Interviewer: What chemical problem does this site pose?

Designer: The target, a ricin B lectin domain-containing protein, presents exposed aromatic rings among lysines, polar side chains and loop backbone. A binder has to cover the rings while finding partners for the polar groups it buries. The structures here are computed, and every effect on binding comes from calculation rather than experiment.

Interviewer: The target sequence is: MSGAGSLAAVGEGAYVLRNVGSGLLLEVEDGRKGSGANVRQGEEDGSPAQLWRVTEVHPGSGLRHLTNAGSGKRLDVTGASTENGANVQQWKANNYGAQEWLLEQDTAAPGTFTLTNYASGLLLEVADDSTEPGANVQQWEDRDRPGQWWRLESR

The starting design, a 93-residue minibinder, is: MDKELSKDEAIALFFRGLQGVHAYLYDEFKDKLSEEQEDELGEILDEAEDIAEDKFYEWLGSSPNYRTSDVEAILKEFRKEVEEKAKKLLEKQ

Computed backbone of the complex, before any changes:
Amino acid sequence: MSGAGSLAAVGEGAYVLRNVGSGLLLEVEDGRKGSGANVRQGEEDGSPAQLWRVTEVHPGSGLRHLTNAGSGKRLDVTGASTENGANVQQWKANNYGAQEWLLEQDTAAPGTFTLTNYASGLLLEVADDSTEPGANVQQWEDRDRPGQWWRLESR
Amino acid sequence: MDKELSKDEAIALFFRGLQGVHAYLYDEFKDKLSEEQEDELGEILDEAEDIAEDKFYEWLGSSPNYRTSDVEAILKEFRKEVEEKAKKLLEKQ
Repeated sequence: MSGAGSLAAVGEGAYVLRNVGSGLLLEVEDGRKGSGANVRQGEEDGSPAQLWRVTEVHPGSGLRHLTNAGSGKRLDVTGASTENGANVQQWKANNYGAQEWLLEQDTAAPGTFTLTNYASGLLLEVADDSTEPGANVQQWEDRDRPGQWWRLESR
Repeated sequence: MDKELSKDEAIALFFRGLQGVHAYLYDEFKDKLSEEQEDELGEILDEAEDIAEDKFYEWLGSSPNYRTSDVEAILKEFRKEVEEKAKKLLEKQ
């Protein structure tokens, strides 16, 4: 039952998202509540800003919303951009694909996922493969790099 | 220049514009407001965005064609509403 494509391992629920390249968690900067607040990576601190509720957009589609437990806002590509390097933020729930993420497991590294934004086709990544706390998160084309790989850890 | 858009292009234009106007207005007013008034500006933006989104989706669902000017008109109303309310917020000093 290794993570060889098991969708049950990413069932609906609360998760932290740990970047494979850095070991750090996806978080809303400073625990801010507002739409437009930035998302980055940070050291695990147990705060709700690092906890994300994963829910299905449509049953069976593979698309997910990621809702921050601290703010109630969704992981969102800023400005609905389709460009490499566009920022990722939180924003109040809407019905657009910039808040919809396809989670795909890496068959060579079970338990490791890429998150592809539905509107852009680009991957969630830590900028420049940084391993530093506070480094920004953005979208970029698949470069097969550890900064684009995430472990979802149930909480 | 008024361009015909696909449905997806109209949606992308609307949200890109909405978030861009939000960022511009926040930057324009934040240094003029107290900390408490910044929170009020956030509420003004959230409410106006809901109205603009409702208008956008109603238009999207009822229109036979999607033109750039239609999306821009909705965004212009959003901007005007926030600017009027933000100016009133400043006048309460």

How do they meet?

Designer: Through two binder helices. On the first, I11 and F15 lie against the target's Y96, while Q19 and H22 meet its W91. On the second, D50 and E53 pair with the target's K92.

Interviewer: Does predicted binding survive the binder mutation G42N intact?

Designer: Yes, and it improves greatly, so this mutant becomes the working design. The glycine, on the second helix, has no lasting contact. Asparagine just grazes the target's G34, and the binder's E49 stops resting on the target's W91. Those contacts hardly explain the gain. Replacing a flexible glycine may steady the helix.

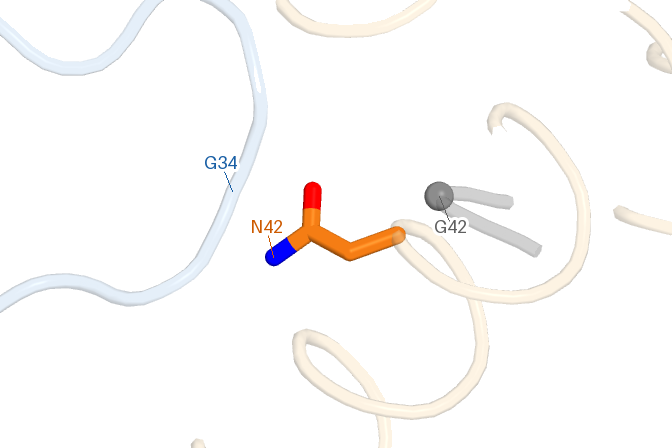
G42N beside the target's G34, with the old side chain gray, the new one orange and target residues blue. Only one of the repeated predictions is pictured each time, with dashes for its possible hydrogen bonds; a bond that most other predictions lack is treated as absent in the text.

Interviewer: Is this binder improved by D46Y?

Designer: It appears not; predicted binding worsens sharply, and we keep the aspartate. From the second helix, D46 forms a salt bridge with the target's K73 and lies against its K92. With tyrosine, no reliable bound arrangement emerges. A small acid probably suits these lysines far better than a bulky, neutral ring.

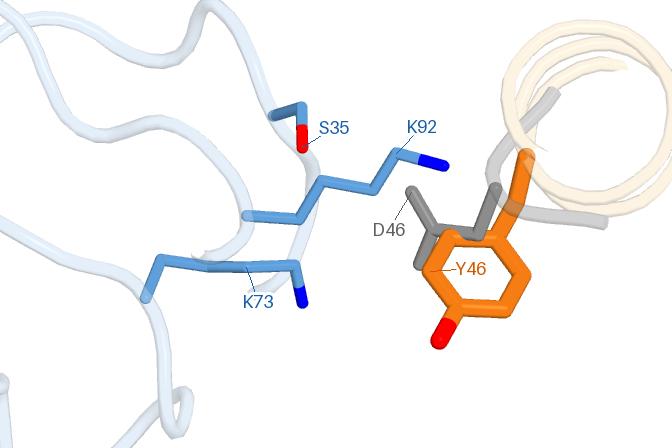
D46Y with the target's S35, K73 and K92.

Interviewer: True or false: with E53F, the binder is no longer expected to bind as well as the working design.

Designer: True, it is modelled to bind less well, so E53 stays. The mutation trades a salt bridge with the target's K92 for contact with its N94. The binder's F15 shifts from N94 to the target's A80, and its Q19 loses a hydrogen bond to the target's D76. Although the binder's E49 gains a hydrogen bond and packing with the target's W91, the ring seems to unsettle the neighboring helix.

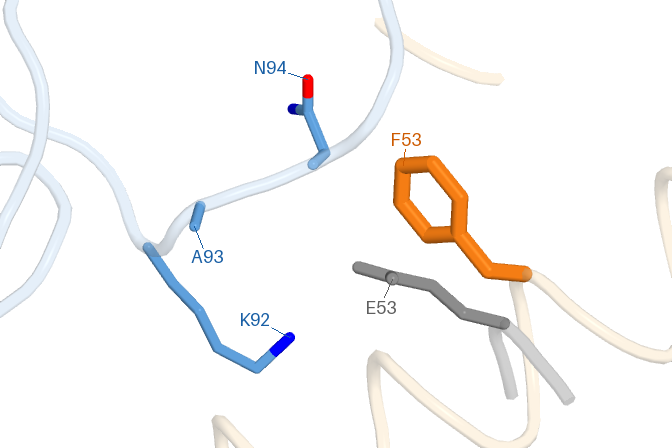
E53F with the target's K92, A93 and N94.

Interviewer: What impact does R16Q have on binding strength?

Designer: Predicted strength is essentially unaffected, and the working design keeps R16. This first-helix arginine rests against the target's G79. Glutamine does too, and adds a hydrogen bond to that glycine's backbone without evident benefit. Positive charge looks optional here.

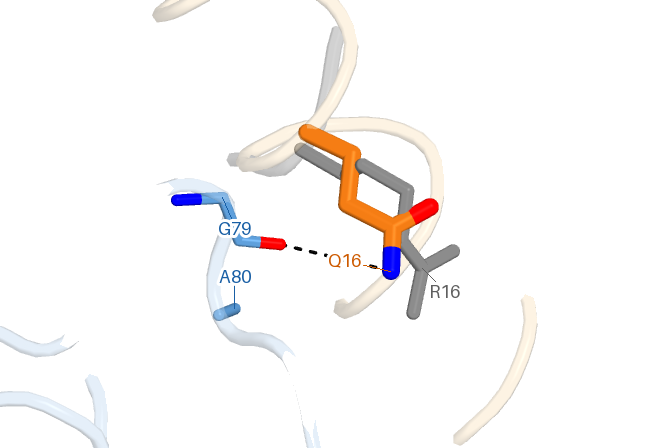
R16Q with the target's G79 and A80.

Interviewer: Does binding survive Q19L intact?

Designer: No, it is predicted to weaken drastically, so Q19 remains. From the first helix, it hydrogen bonds to the target's D76, Q89 and G79 backbone while lying against W91. The leucine mutant cannot be placed on the target with confidence. Leucine is similar in size but can neither donate nor accept side-chain hydrogen bonds, so it would presumably leave that polar cluster unsatisfied.

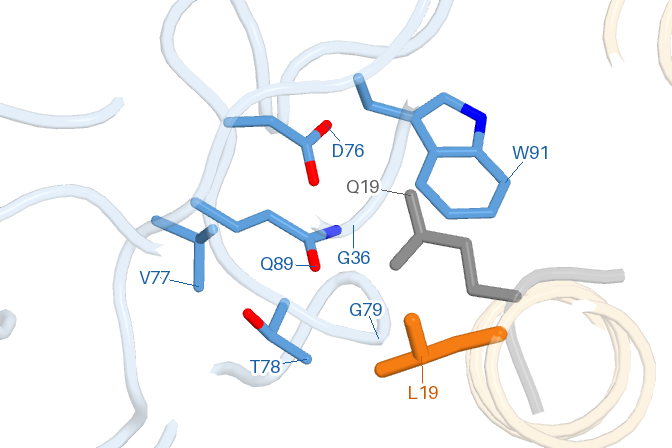
Q19L with target residues including D76, G79, Q89 and W91.

Interviewer: Does H22L improve the binder?

Designer: It appears not; computed binding is far worse, and histidine stays. A turn along from Q19, H22 touches the target's S35 and W91 and hydrogen bonds to the S35 backbone. Leucine leaves the pose uncertain. A nearby tryptophan might seem to invite a greasy partner, but a branched hydrocarbon may fit poorly beside the polar loop.

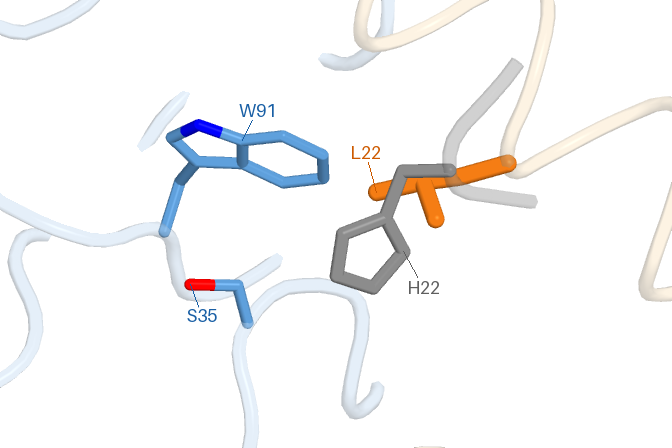
H22L with the target's S35 and W91.

Interviewer: True or false: L18I leaves the binder with weaker predicted binding than the working design.

Designer: False; it is expected to bind better now, and I18 joins N42 in the working design. Leucine at this first-helix position has no persistent target contact, whereas isoleucine brushes the target's W91. Elsewhere, the binder's R16 gains a hydrogen bond to the target's G79 backbone, and its E49 gains one to W91. The benefit may be indirect, with the altered branching adjusting how the helices sit.

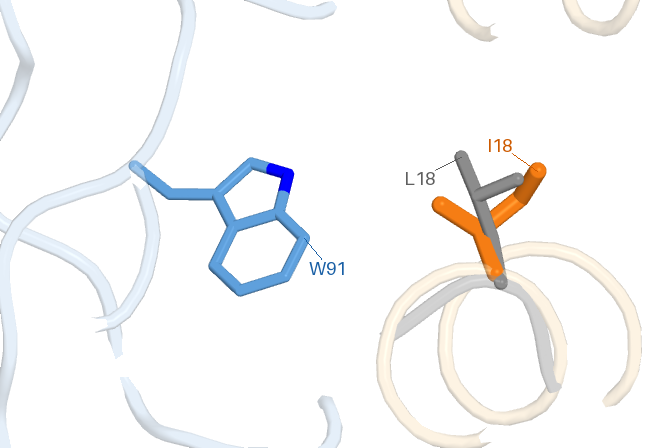
L18I with the target's W91.

Interviewer: Identify the impact of H22Y on binding strength.

Designer: Predicted strength decreases, so we retain H22. In this comparison, histidine lies against the target's W91, and tyrosine reaches its S35 as well. The binder's N42 gains packing with the target's G34 and a hydrogen bond to its K73, but the binder's R16 comes away from the target's G79. Perhaps the larger ring displaces the first helix. Added contacts need not mean a better fit.

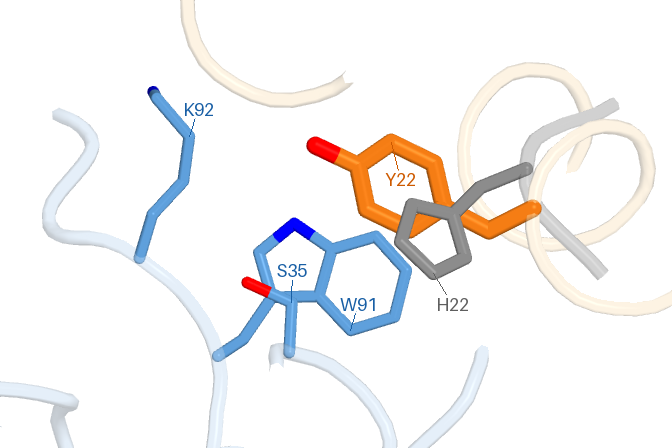
H22Y with the target's S35, W91 and K92.

Interviewer: Does binding come through E53A intact?

Designer: Yes, it is predicted to be about the same, and the working design is unchanged. Here the glutamate touches the target's N94 and hydrogen bonds to the side chain and backbone of its N95. Alanine gives all that up. So the trouble with E53F probably comes from adding the ring more than from losing the acid.

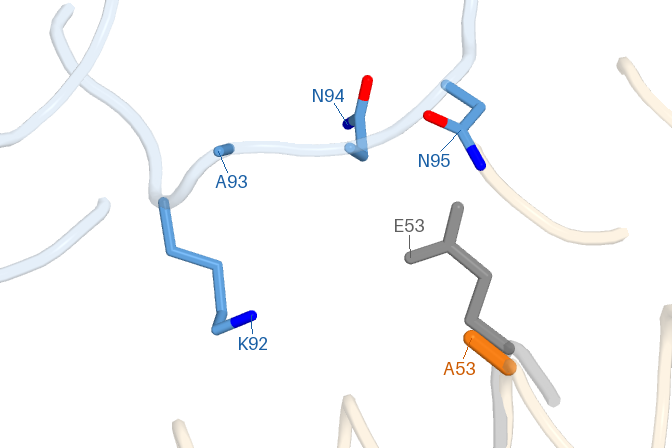
E53A with the target's K92, A93, N94 and N95.

Interviewer: Is the binder improved by R16K?

Designer: It appears not; predicted binding hardly changes, and arginine stays. Lysine keeps the contact with the target's G79 but loses the hydrogen bond to its backbone. Together with the glutamine result, that suggests the bond contributes little.

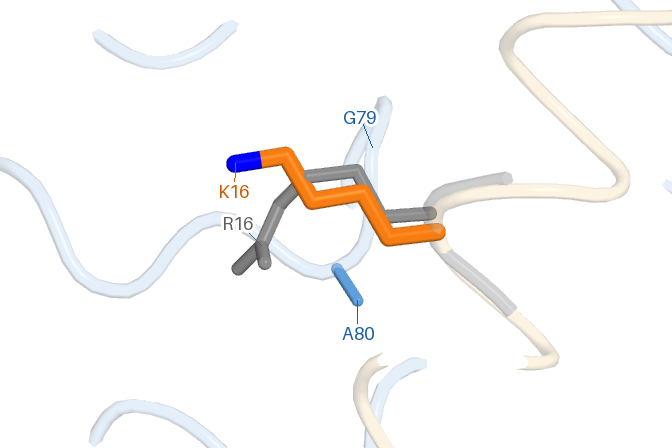
R16K with the target's G79 and A80.

Interviewer: True or false: with D50E, the binder no longer binds as well as the working design.

Designer: False; it is modelled to bind about as well, though we keep D50. The aspartate, on the second helix, forms a salt bridge with the target's K92, which the longer glutamate only skims. The exact pairing seems dispensable, perhaps because the negative charge remains nearby.

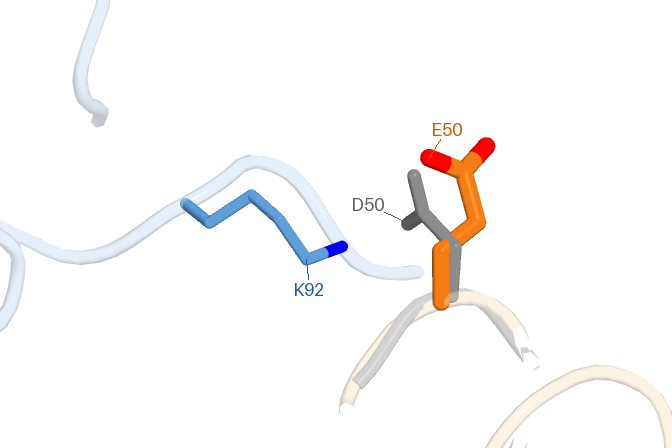
D50E with the target's K92.

Interviewer: How does N42L affect binding strength?

Designer: Predicted strength decreases greatly, so N42 stays. Both side chains make only glancing contact with the target's G34. Yet with leucine, the binder's D46 loses its salt bridge to the target's K73, and its R16 loses the hydrogen bond to the target's G79 backbone. Leucine favors helices, so helix stability alone cannot explain why asparagine beats glycine. Its compact, polar side chain probably matters.

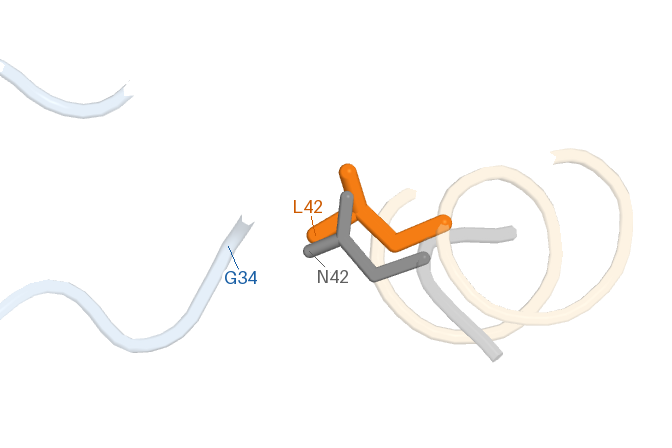
N42L with the target's G34.

Interviewer: Does binding survive A12L intact?

Designer: Yes, and it is predicted to improve, so L12 enters the working design alongside I18 and N42. On the first helix, alanine scarcely reaches the target's Y96, while leucine settles against it. The longer side chain likely extends the hydrophobic cover that the binder's I11 and F15 already give that ring.

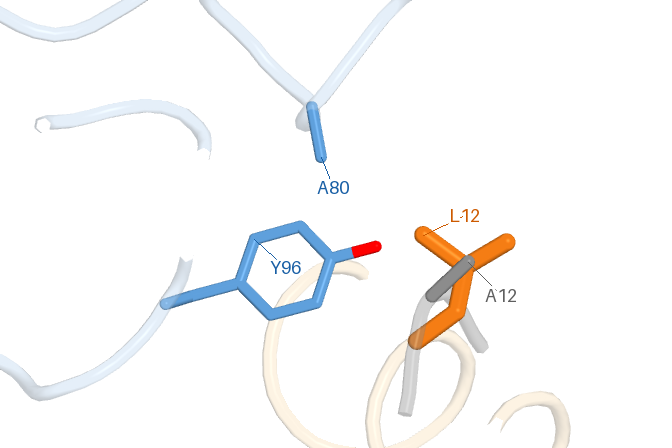
A12L with the target's A80 and Y96.

Interviewer: Is this binder improved by E4K?

Designer: It appears not; the prediction is about the same, and E4 remains. The position lies in a loop near the binder's N-terminus, where neither residue keeps contact with the target. That probably explains why reversing the charge matters so little.

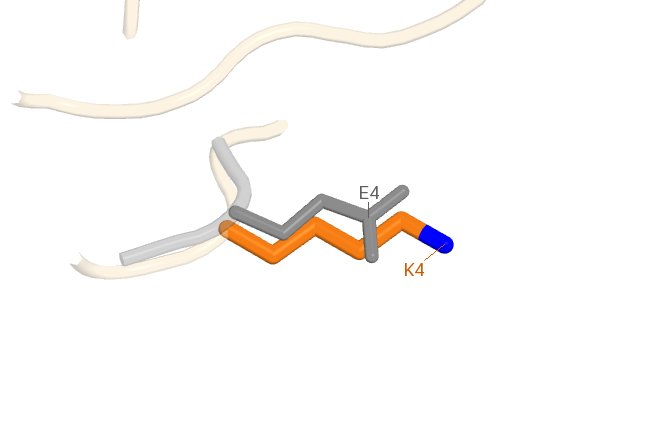
E4K, with no target residue close enough to be drawn.

Interviewer: True or false: with H22S, binding falls below that of the working design.

Designer: False; it is expected to bind about as well, and we stay with histidine. Serine still touches the target's W91 but loses the contact and backbone hydrogen bond with its S35. Losing that bond therefore seems insufficient to explain the leucine result. The pattern suggests a polar residue of modest size suits this spot, with leucine too greasy and tyrosine too large.

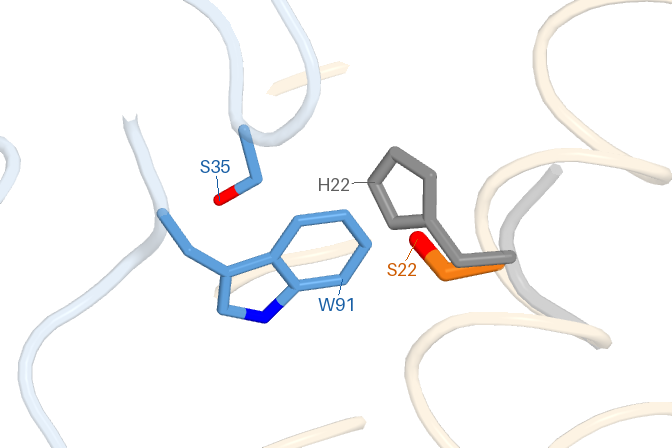
H22S with the target's S35 and W91.

Interviewer: Identify the impact of E49S on binding strength.

Designer: Computed strength decreases, and E49 is retained. From the second helix, the glutamate hydrogen bonds to the target's W91 and lies along its K92. Serine loses the bond and only brushes the lysine. A new hydrogen bond from the binder's D46 to the target's S35 does not make up for it. The position seems to need glutamate's reach, and possibly its charge.

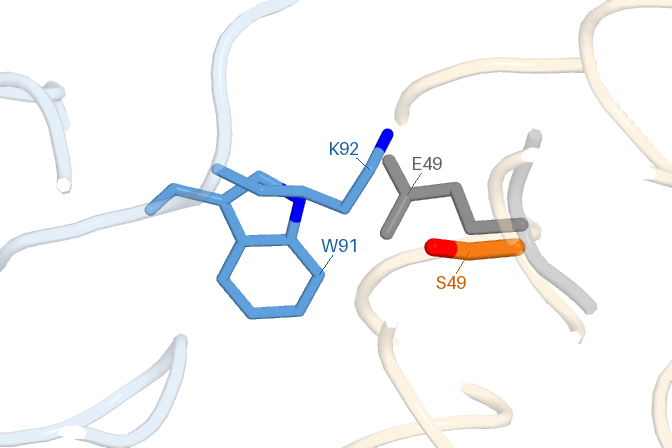
E49S with the target's W91 and K92.

Interviewer: Does binding survive R16E intact?

Designer: No, it is predicted to weaken, so R16 stays. Arginine rests on the target's G79 and hydrogen bonds to the backbone of G79 and A80, while glutamate makes only faint contact with G79. Since glutamine and lysine are both tolerated, the negative charge is the likely problem, sitting poorly near backbone carbonyl oxygens.

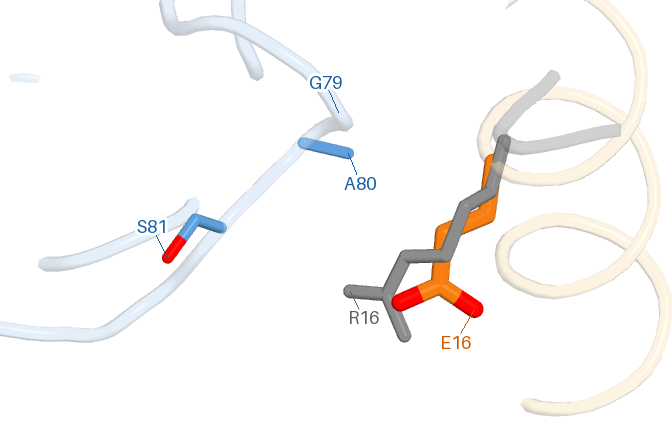
R16E with the target's G79, A80 and S81.

Interviewer: Which design comes out best overall?

Designer: The one combining G42N, L18I and A12L. It has a confidently modelled interface and is predicted to bind far better than the starting design.

Its sequence is: MDKELSKDEAILLFFRGIQGVHAYLYDEFKDKLSEEQEDELNEILDEAEDIAEDKFYEWLGSSPNYRTSDVEAILKEFRKEVEEKAKKLLEKQ

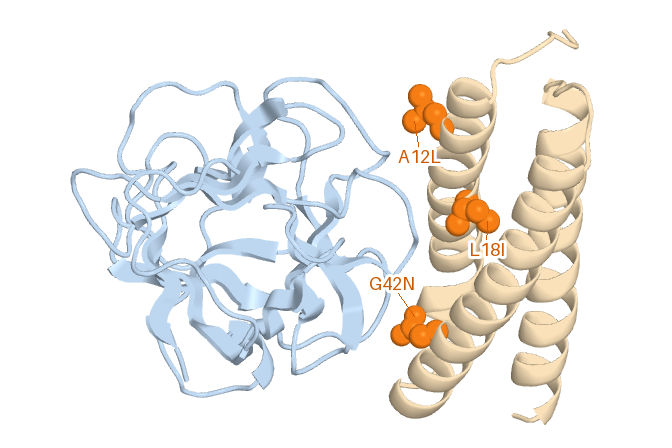
The final complex, with the target pale blue, the binder pale orange and the side chains that differ from the start as orange spheres.

Interviewer: What does this target want from a binder?

Designer: The predictions favor hydrophobic cover for the target's Y96, supplied by the binder's I11, L12 and F15, and polar partners around its W91. Glutamine at binder position 19 serves the target's D76, Q89 and G79 backbone. Aspartate at 46 pairs with the target's K73, and glutamate at 49 reaches its W91 and K92. At the margins, they favor asparagine at 42 and isoleucine at 18, for reasons the direct contacts leave unclear.

There is some freedom: binder position 22 accepts histidine or serine, 16 takes arginine, lysine or glutamine, 50 takes either acid, and 53 can shrink to alanine. The predictions disfavor leucine at 19, 22 or 42, large aromatic rings at 22, 46 or 53, a short serine at 49, and negative charge at 16.